The starting design was a 65-residue minibinder modelled against UPF0201 protein Hlac_1856, whose sequence here may represent one domain of the protein.

Target sequence: MIYSIDVRIEAPVRDTEVTDRVADAIRNVFPDAEPIHEDGRLVAEGHTLDAFSDVLHEQEILDTARRVFLQNSTDEGFDFSLKKQAAFEGVVNFAVGEPDELGEVNVEVRIREPDVEAFIDYVAPETDEGRPVDPVREYGDRVDPEDIDY

Starting design: SELKEFIKRIAEQHRKEFEKAGIDFEEVAKERGVTSKEEAREVFLELAEENRDAFRPQLPFLGLQ

Predicted starting complex, target first:
Amino acid sequence: MIYSIDVRIEAPVRDTEVTDRVADAIRNVFPDAEPIHEDGRLVAEGHTLDAFSDVLHEQEILDTARRVFLQNSTDEGFDFSLKKQAAFEGVVNFAVGEPDELGEVNVEVRIREPDVEAFIDYVAPETDEGRPVDPVREYGDRVDPEDIDY
Amino acid sequence: SELKEFIKRIAEQHRKEFEKAGIDFEEVAKERGVTSKEEAREVFLELAEENRDAFRPQLPFLGLQ
């Protein structure tokens, strides 16, 4: 448990739609979600994006995801939206440039610890920058409480 | 009325699909004399089934196969 975050997932259920089908769209990309129907929408809350990050890795879209997260971030977290049809098929497809949110899965991520940039690096790491294997770990062999490992 | 507001809400929620299909849902509901929310939903599903190309992305969520 290196990161302390809150995740809120929301999708509108149109008056013509079958609620369980919208719930399936959410669970197909967020396997651990347990959506609850509230006033014409499904809402799920959680504290991890590990399963979702696995989906991003499997679909090889980390660069796109990272860009979307950074573009929609503040010091407190980031937001993104997914196309509902793609989610129903288990495919992550970010909804960008769409002014109307009808039929989208909306996700809000708030990061308490350590910070937004560190969490984005965790969930959607850069793939081609030649980053060092590890940020310099200030010589952890002379460990003291300030050099705590997880 | 609540029924008229419900019909208008459906039309707005599916505006893009209805525009593709060349359908005015509010007008169709009026012409058919819809008297309940259930009947409005039935007319909507009939129109979506008749116009599957315009509603293709939405069909799984409508319960249509």

Binder helices 1 and 3 met the target loop running from Arg14 to Val18. Phe6, Arg9 and Arg41 gathered around target Asp15, while Ile10, His14 and Phe44 lay against target Thr16. From helix 4, Leu62 touched the same loop, and Pro60 and Phe61 reached the target helices bearing Arg21 and Phe88.

All structures and outcomes described here were computed, and none was measured in an experiment. Each candidate was made from and compared with the parent sequence, meaning the best design up to that point. Residues belong to the binder unless assigned to the target.

## Candidate 1: Phe61 to Leu

The Phe61 to Leu variant was predicted to bind the target better than the parent sequence. Like the aromatic ring, leucine in helix 4 packed against target Arg21, Val22, Lys84, Gln85 and Phe88, and the backbone hydrogen bond to target Val18 remained. It no longer reached target Glu17 or Ala25. Elsewhere, His14 gained packing with target Leu102 and Gln13 lost its hydrogen bonds to the target. A smaller hydrophobic side chain may have settled more easily between the target helices. The change was carried forward.

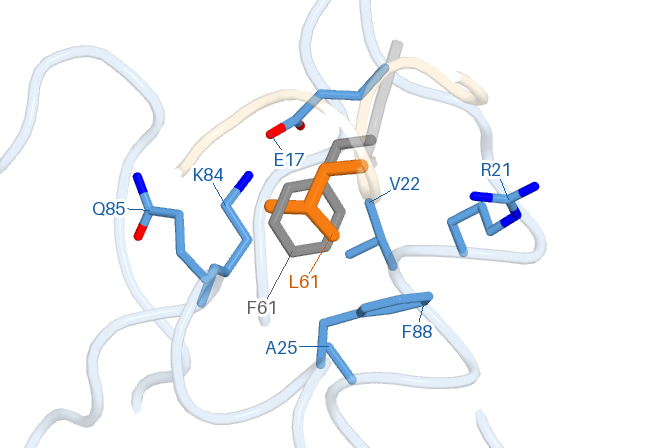
Phe61 to Leu, with the old side chain in gray, the new one in orange and target residues, including Arg21, Val22, Lys84, Gln85 and Phe88, in blue. Throughout, dashed lines are the polar contacts of just the one model drawn; the text counts only contacts that most of the models share.

## Candidate 2: Arg9 to Tyr and Phe44 to His

With Arg9 changed to Tyr and Phe44 to His, predicted affinity fell far behind that of the parent sequence. In helix 1, a salt bridge to target Asp15 gave way to packing and a hydrogen bond with that residue's backbone. His44 in helix 3 still touched target Thr16, but Phe6 and Ile10 lost their packing on the loop. New hydrogen bonds from Arg41 and Leu64 evidently did not compensate. This candidate alone could not apportion the loss between the changes.

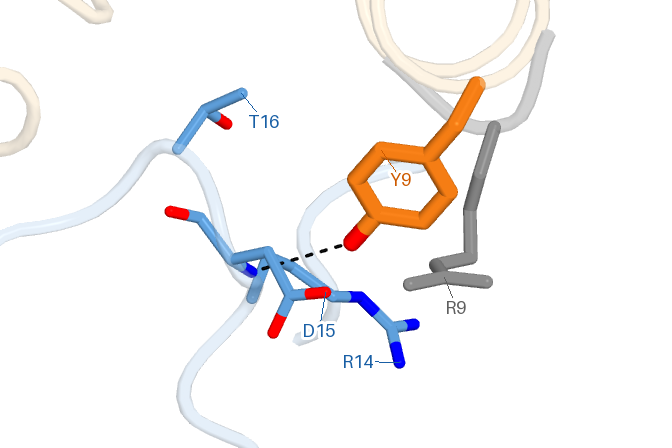
Arg9 to Tyr beside target Arg14, Asp15 and Thr16.

## Candidate 3: Arg15 to Asn

For the Arg15 to Asn variant, the modelled interface bound about as well as before. Neither side chain at this helix 1 position made a persistent contact with the target, which probably explained why the charge could be removed. The parent sequence was retained.

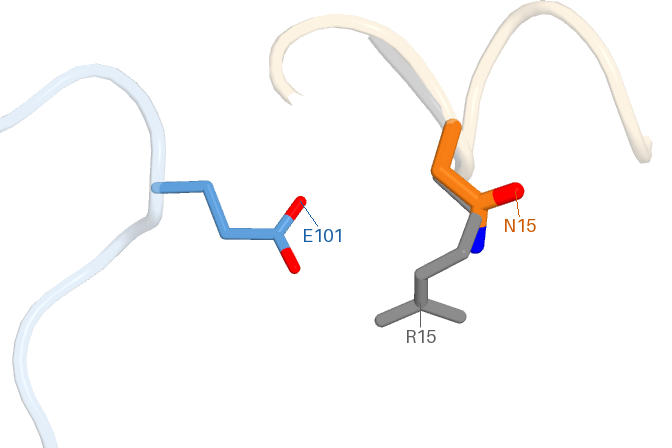
Arg15 to Asn, shown with target Glu101.

## Candidate 4: Pro60 to Ser

Changing Pro60 to Ser was a large predicted setback. Both residues formed a backbone hydrogen bond with target Arg21 and packed against target Phe88, so the contacts did not explain the result. Proline restricts the backbone and offers a nonpolar ring, and serine may have left this part of helix 4 less firmly shaped.

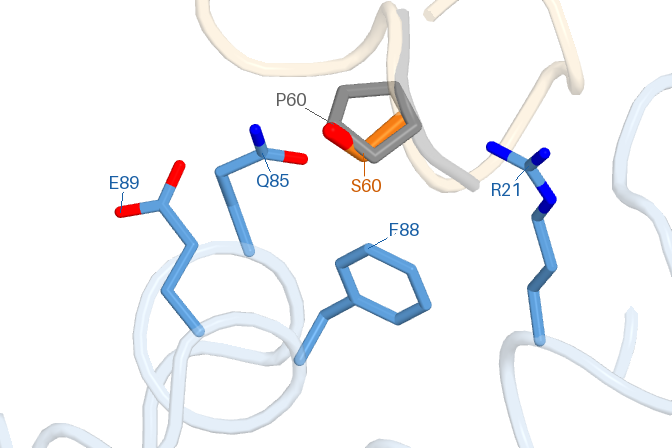
Pro60 to Ser near target Arg21, Gln85, Phe88 and Glu89.

## Candidate 5: Gln58 to Ser and Gly63 to Trp

The variant combining Gln58 to Ser with Gly63 to Trp was predicted to be a far worse binder than the parent sequence. Gln58 in helix 4 had hydrogen-bonded to target Gln85 and packed against it and target Leu102, while Gly63, in the terminal loop, had only grazed target Val18 and Arg21. The variant could not be placed reliably on the target, leaving its contacts unknown. Lost reach at position 58, added bulk at 63, or both could have been responsible.

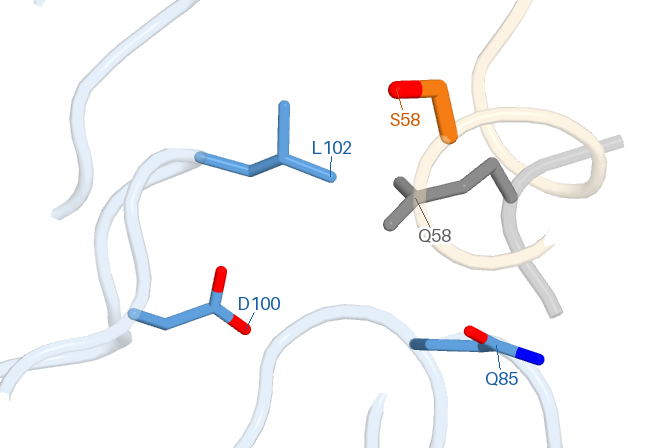
Gln58 to Ser, shown with target Gln85, Asp100 and Leu102.

## Candidate 6: Arg9 to Tyr

With Arg9 to Tyr as the only change, computed affinity again came out far behind the parent sequence. Tyrosine packed against target Asp15 but could not replace the salt bridge. Lys16 gained contact with target Glu101, and His14 lost contact with target Leu102. This change was thus sufficient for a large loss without His44, suggesting that the aspartate needed a positively charged partner here.

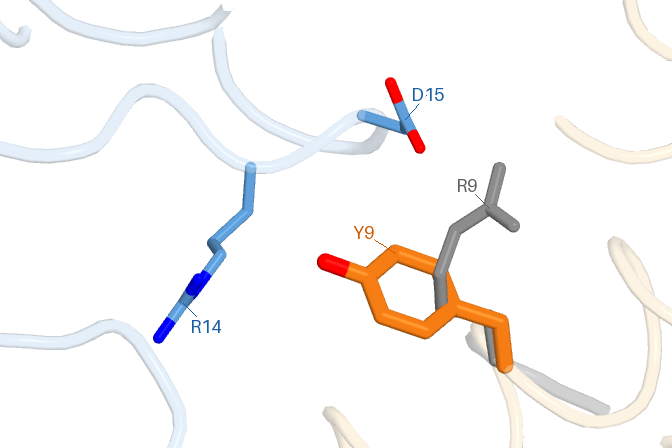
Arg9 to Tyr beside target Arg14 and Asp15.

## Candidate 7: Pro60 to Tyr and Gln65 to Tyr

When Pro60 and Gln65 were both changed to Tyr, the interface was predicted to bind far worse. Tyr60 kept the proline's contacts and added packing against target Arg21, but neighbouring Leu61 lost touch with target Gln85. The terminal residue only brushed target Arg21 in either form. The changes were not separated, although the result agreed with the serine variant in suggesting that proline's backbone geometry mattered.

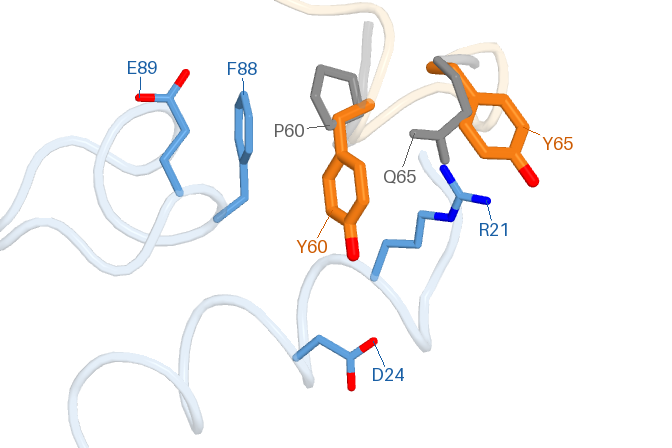
Pro60 to Tyr and Gln65 to Tyr, with target Arg21, Asp24, Phe88 and Glu89.

## Candidate 8: Leu62 to Glu

Leu62 to Glu amounted to a major predicted setback. The leucine in helix 4 had packed against target Thr16 and Glu17, and with glutamate no dependable binding arrangement emerged. The change probably both removed hydrophobic packing and brought a negative charge close to an acidic target residue.

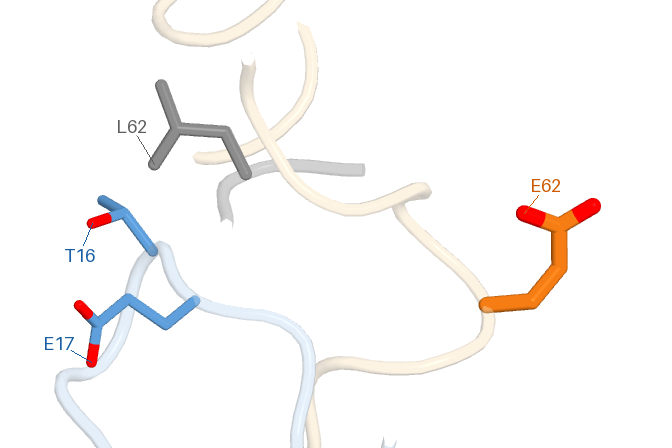
Leu62 to Glu beside target Thr16 and Glu17, with the variant superimposed on the parent sequence's pose.

## Candidate 9: Glu12 to Gly and Gln65 to Asn

The variant carrying Glu12 to Gly and Gln65 to Asn was a better predicted binder than the parent sequence. Before and after, position 12 in helix 1 made only marginal contact with target Glu101, as did position 65 with target Arg21. The contacts therefore offered no explanation. Removing a negative charge near target Glu101 might have eased repulsion, but neither change was tested alone. Both were carried forward.

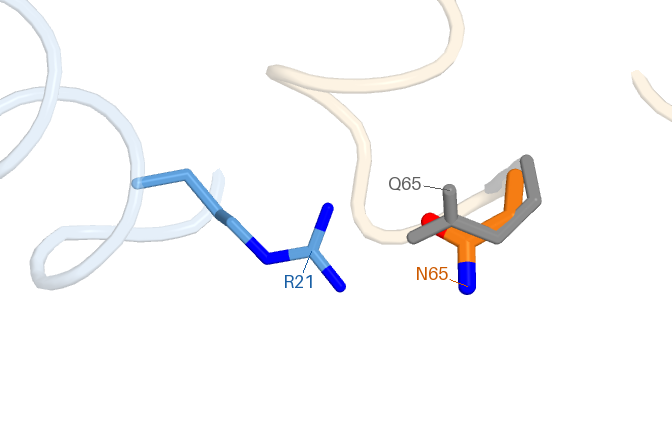
Gln65 to Asn beside target Arg21.

## Candidate 10: Leu62 to Ala

The predicted affinity of the Leu62 to Ala variant came out behind that of the parent sequence. Packing against target Thr16 and Glu17 dwindled to glancing contact with these residues and target Val18, although Leu61 now reached target Glu17. Together with the glutamate variant, this suggested that the site needed a nonpolar side chain long enough to cover the loop.

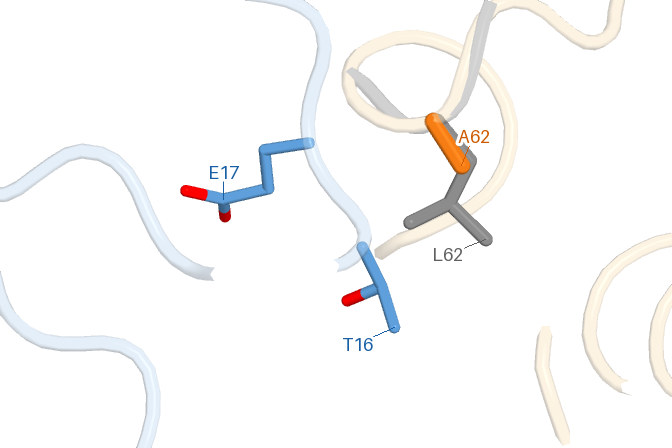
Leu62 to Ala beside target Thr16 and Glu17.

## Candidate 11: Phe6 to Ala

For the Phe6 to Ala variant, the modelled interface bound worse. The ring in helix 1 had rested against target Asp15, whereas alanine made no lasting contact. Even beside a charged target residue, nonpolar bulk appeared useful, perhaps because it sheltered the salt bridge from Arg9.

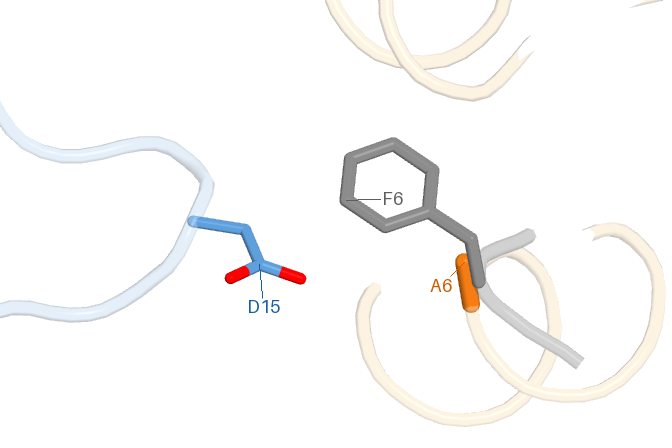
Phe6 to Ala beside target Asp15.

## Candidate 12: Leu64 to Thr

Leu64 to Thr was a predicted setback. The leucine, in the terminal loop, had no consistent target contact, and threonine only skimmed target Val18. Its neighbours shifted, however: Leu62, Gly63 and Asn65 gained hydrogen bonds to target Arg21, Thr16 and Glu17, respectively, while Leu61 lost its packing on target Val22. The rearranged tail may have traded a useful hydrophobic contact for less valuable polar ones.

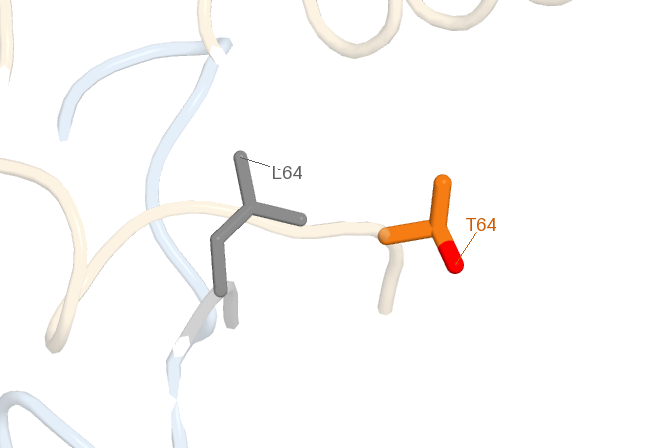
Leu64 to Thr, with the earlier binder superimposed on the new pose and no target residue near enough to draw.

## Candidate 13: Glu17 to Gln

The binder's Glu17 to Gln variant was predicted to bind the target about as well as the parent sequence. This helix 1 glutamate had formed a salt bridge with target Arg14 in the starting design, but by now had no stable target contact, and glutamine made none either. Lys16 gained packing against target Glu101 without apparent benefit. The change was not kept.

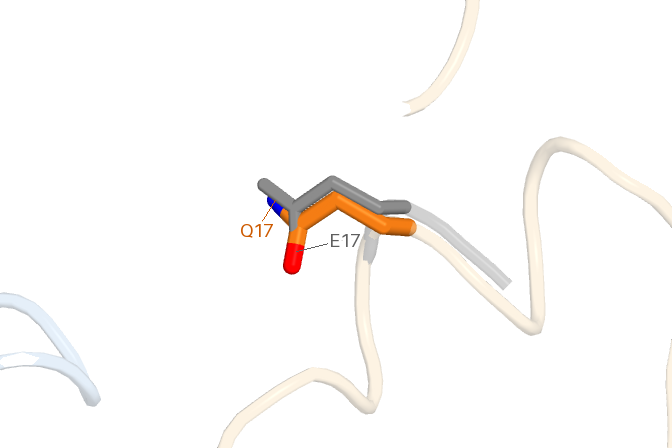
Binder Glu17 to Gln, with no target residue near enough to draw.

## Candidate 14: Gln58 to Arg

The computed affinity of the Gln58 to Arg variant came out ahead of the parent sequence. Arginine preserved the glutamine's packing against target Leu102 and added a salt bridge with target Asp100. Lys16 also formed a salt bridge with target Glu101. A long, positively charged side chain appeared to suit this loop, where acidic residues lie next to a hydrophobic one. The change was carried forward.

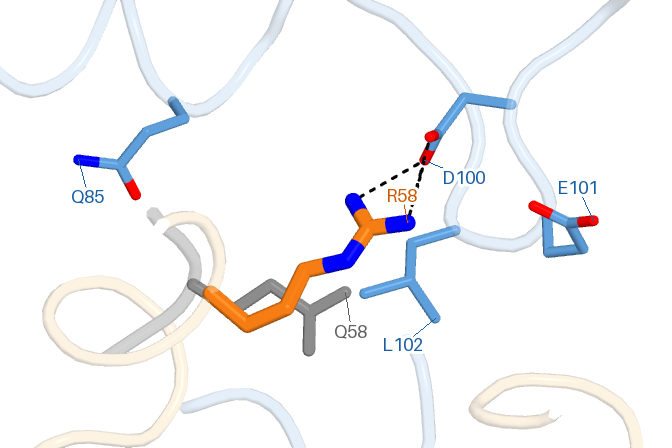
Gln58 to Arg among target Gln85, Asp100, Glu101 and Leu102.

## Candidate 15: Leu64 to Pro

With Leu64 changed to Pro, the interface was predicted to bind worse. A faint contact with target Arg21 became one with target Val18. As with threonine, Leu62 and Gly63 gained backbone hydrogen bonds while Leu61 lost target Val22. Leu62 also lost its packing on target Glu17, and Lys16 its salt bridge. Both replacements suggested that Leu64 acted indirectly, by keeping the tail in a shape that seated helix 4.

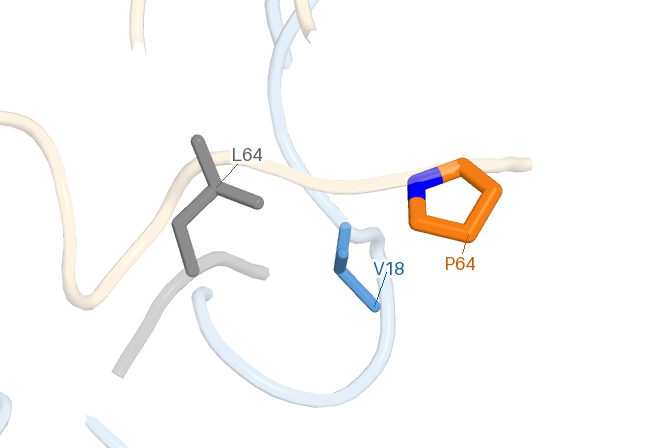
Leu64 to Pro near target Val18, with the earlier binder superimposed on the new pose.

## Candidate 16: Phe6 to Met

Phe6 to Met was predicted to be roughly neutral. Methionine packed against target Asp15 as the ring had, and Ile10 gained contact with the same residue. Set beside the alanine result, this implied that hydrophobic bulk mattered more than aromaticity. The parent sequence kept Phe6.

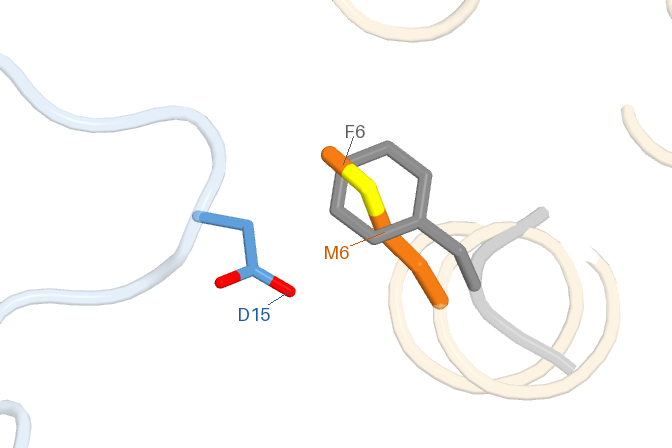
Phe6 to Met beside target Asp15.

## Candidate 17: Arg41 to Phe

The Arg41 to Phe variant was a worse predicted binder than the parent sequence. Arginine in helix 3 had donated a hydrogen bond to the backbone of target Asp15. Phenylalanine, which has no side-chain donor, packed against target Thr16 instead. That packing probably did not make up for the lost bond and the lost positive charge near an acidic loop.

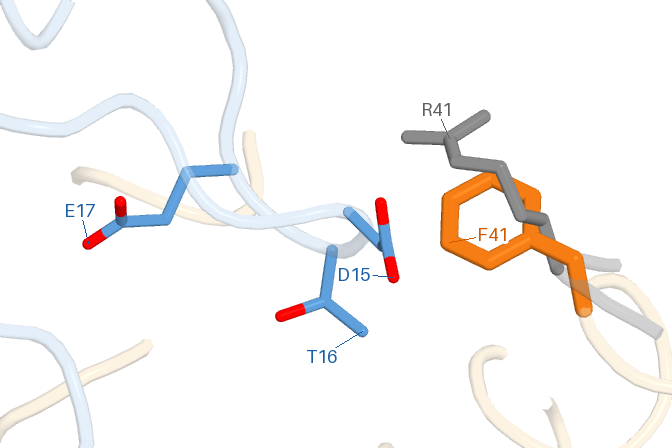
Arg41 to Phe beside target Asp15, Thr16 and Glu17.

## The final design and the target's preferences

The best design overall was candidate 14, which combined Glu12 to Gly, Gln58 to Arg, Phe61 to Leu and Gln65 to Asn. It was predicted to bind far better than the starting design, with a confidently modelled interface.

Final design: SELKEFIKRIAGQHRKEFEKAGIDFEEVAKERGVTSKEEAREVFLELAEENRDAFRPRLPLLGLN

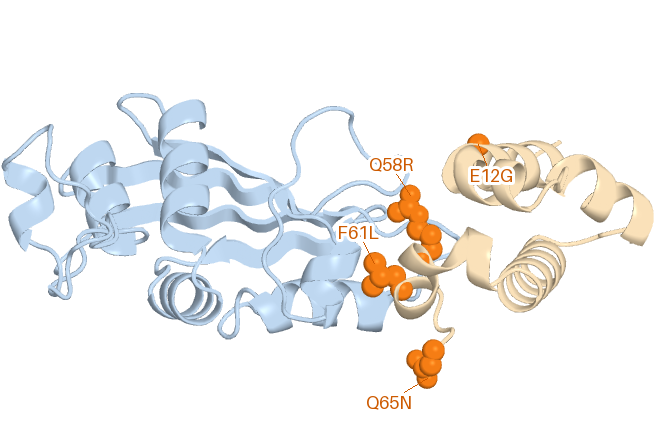
The final complex, with the target in pale blue, the binder in pale orange and side chains that differ from the start as orange spheres.

The predictions favored positive charge facing the target's acidic loops. At target Asp15, this meant Arg9 for the salt bridge and Arg41 for the backbone hydrogen bond. At target Asp100 and Glu101, it meant Arg58, joined in the final model by Lys16 and Arg15, although Arg15 had been replaceable in an earlier parent sequence.

The predictions also favored well-fitted nonpolar side chains: Leu over Phe at position 61 between the target helices, Leu62 against target Thr16 and Glu17, and a bulky residue such as Phe or Met at position 6. Pro60 and Leu64 were best retained, probably for the shape they gave the binder's end. The changes to avoid were aromatic replacements for Arg9 or Arg41, truncation to alanine at positions 6 or 62, a negative charge at 62, and tail changes that drew Leu61 away from target Val22, even when they added hydrogen bonds.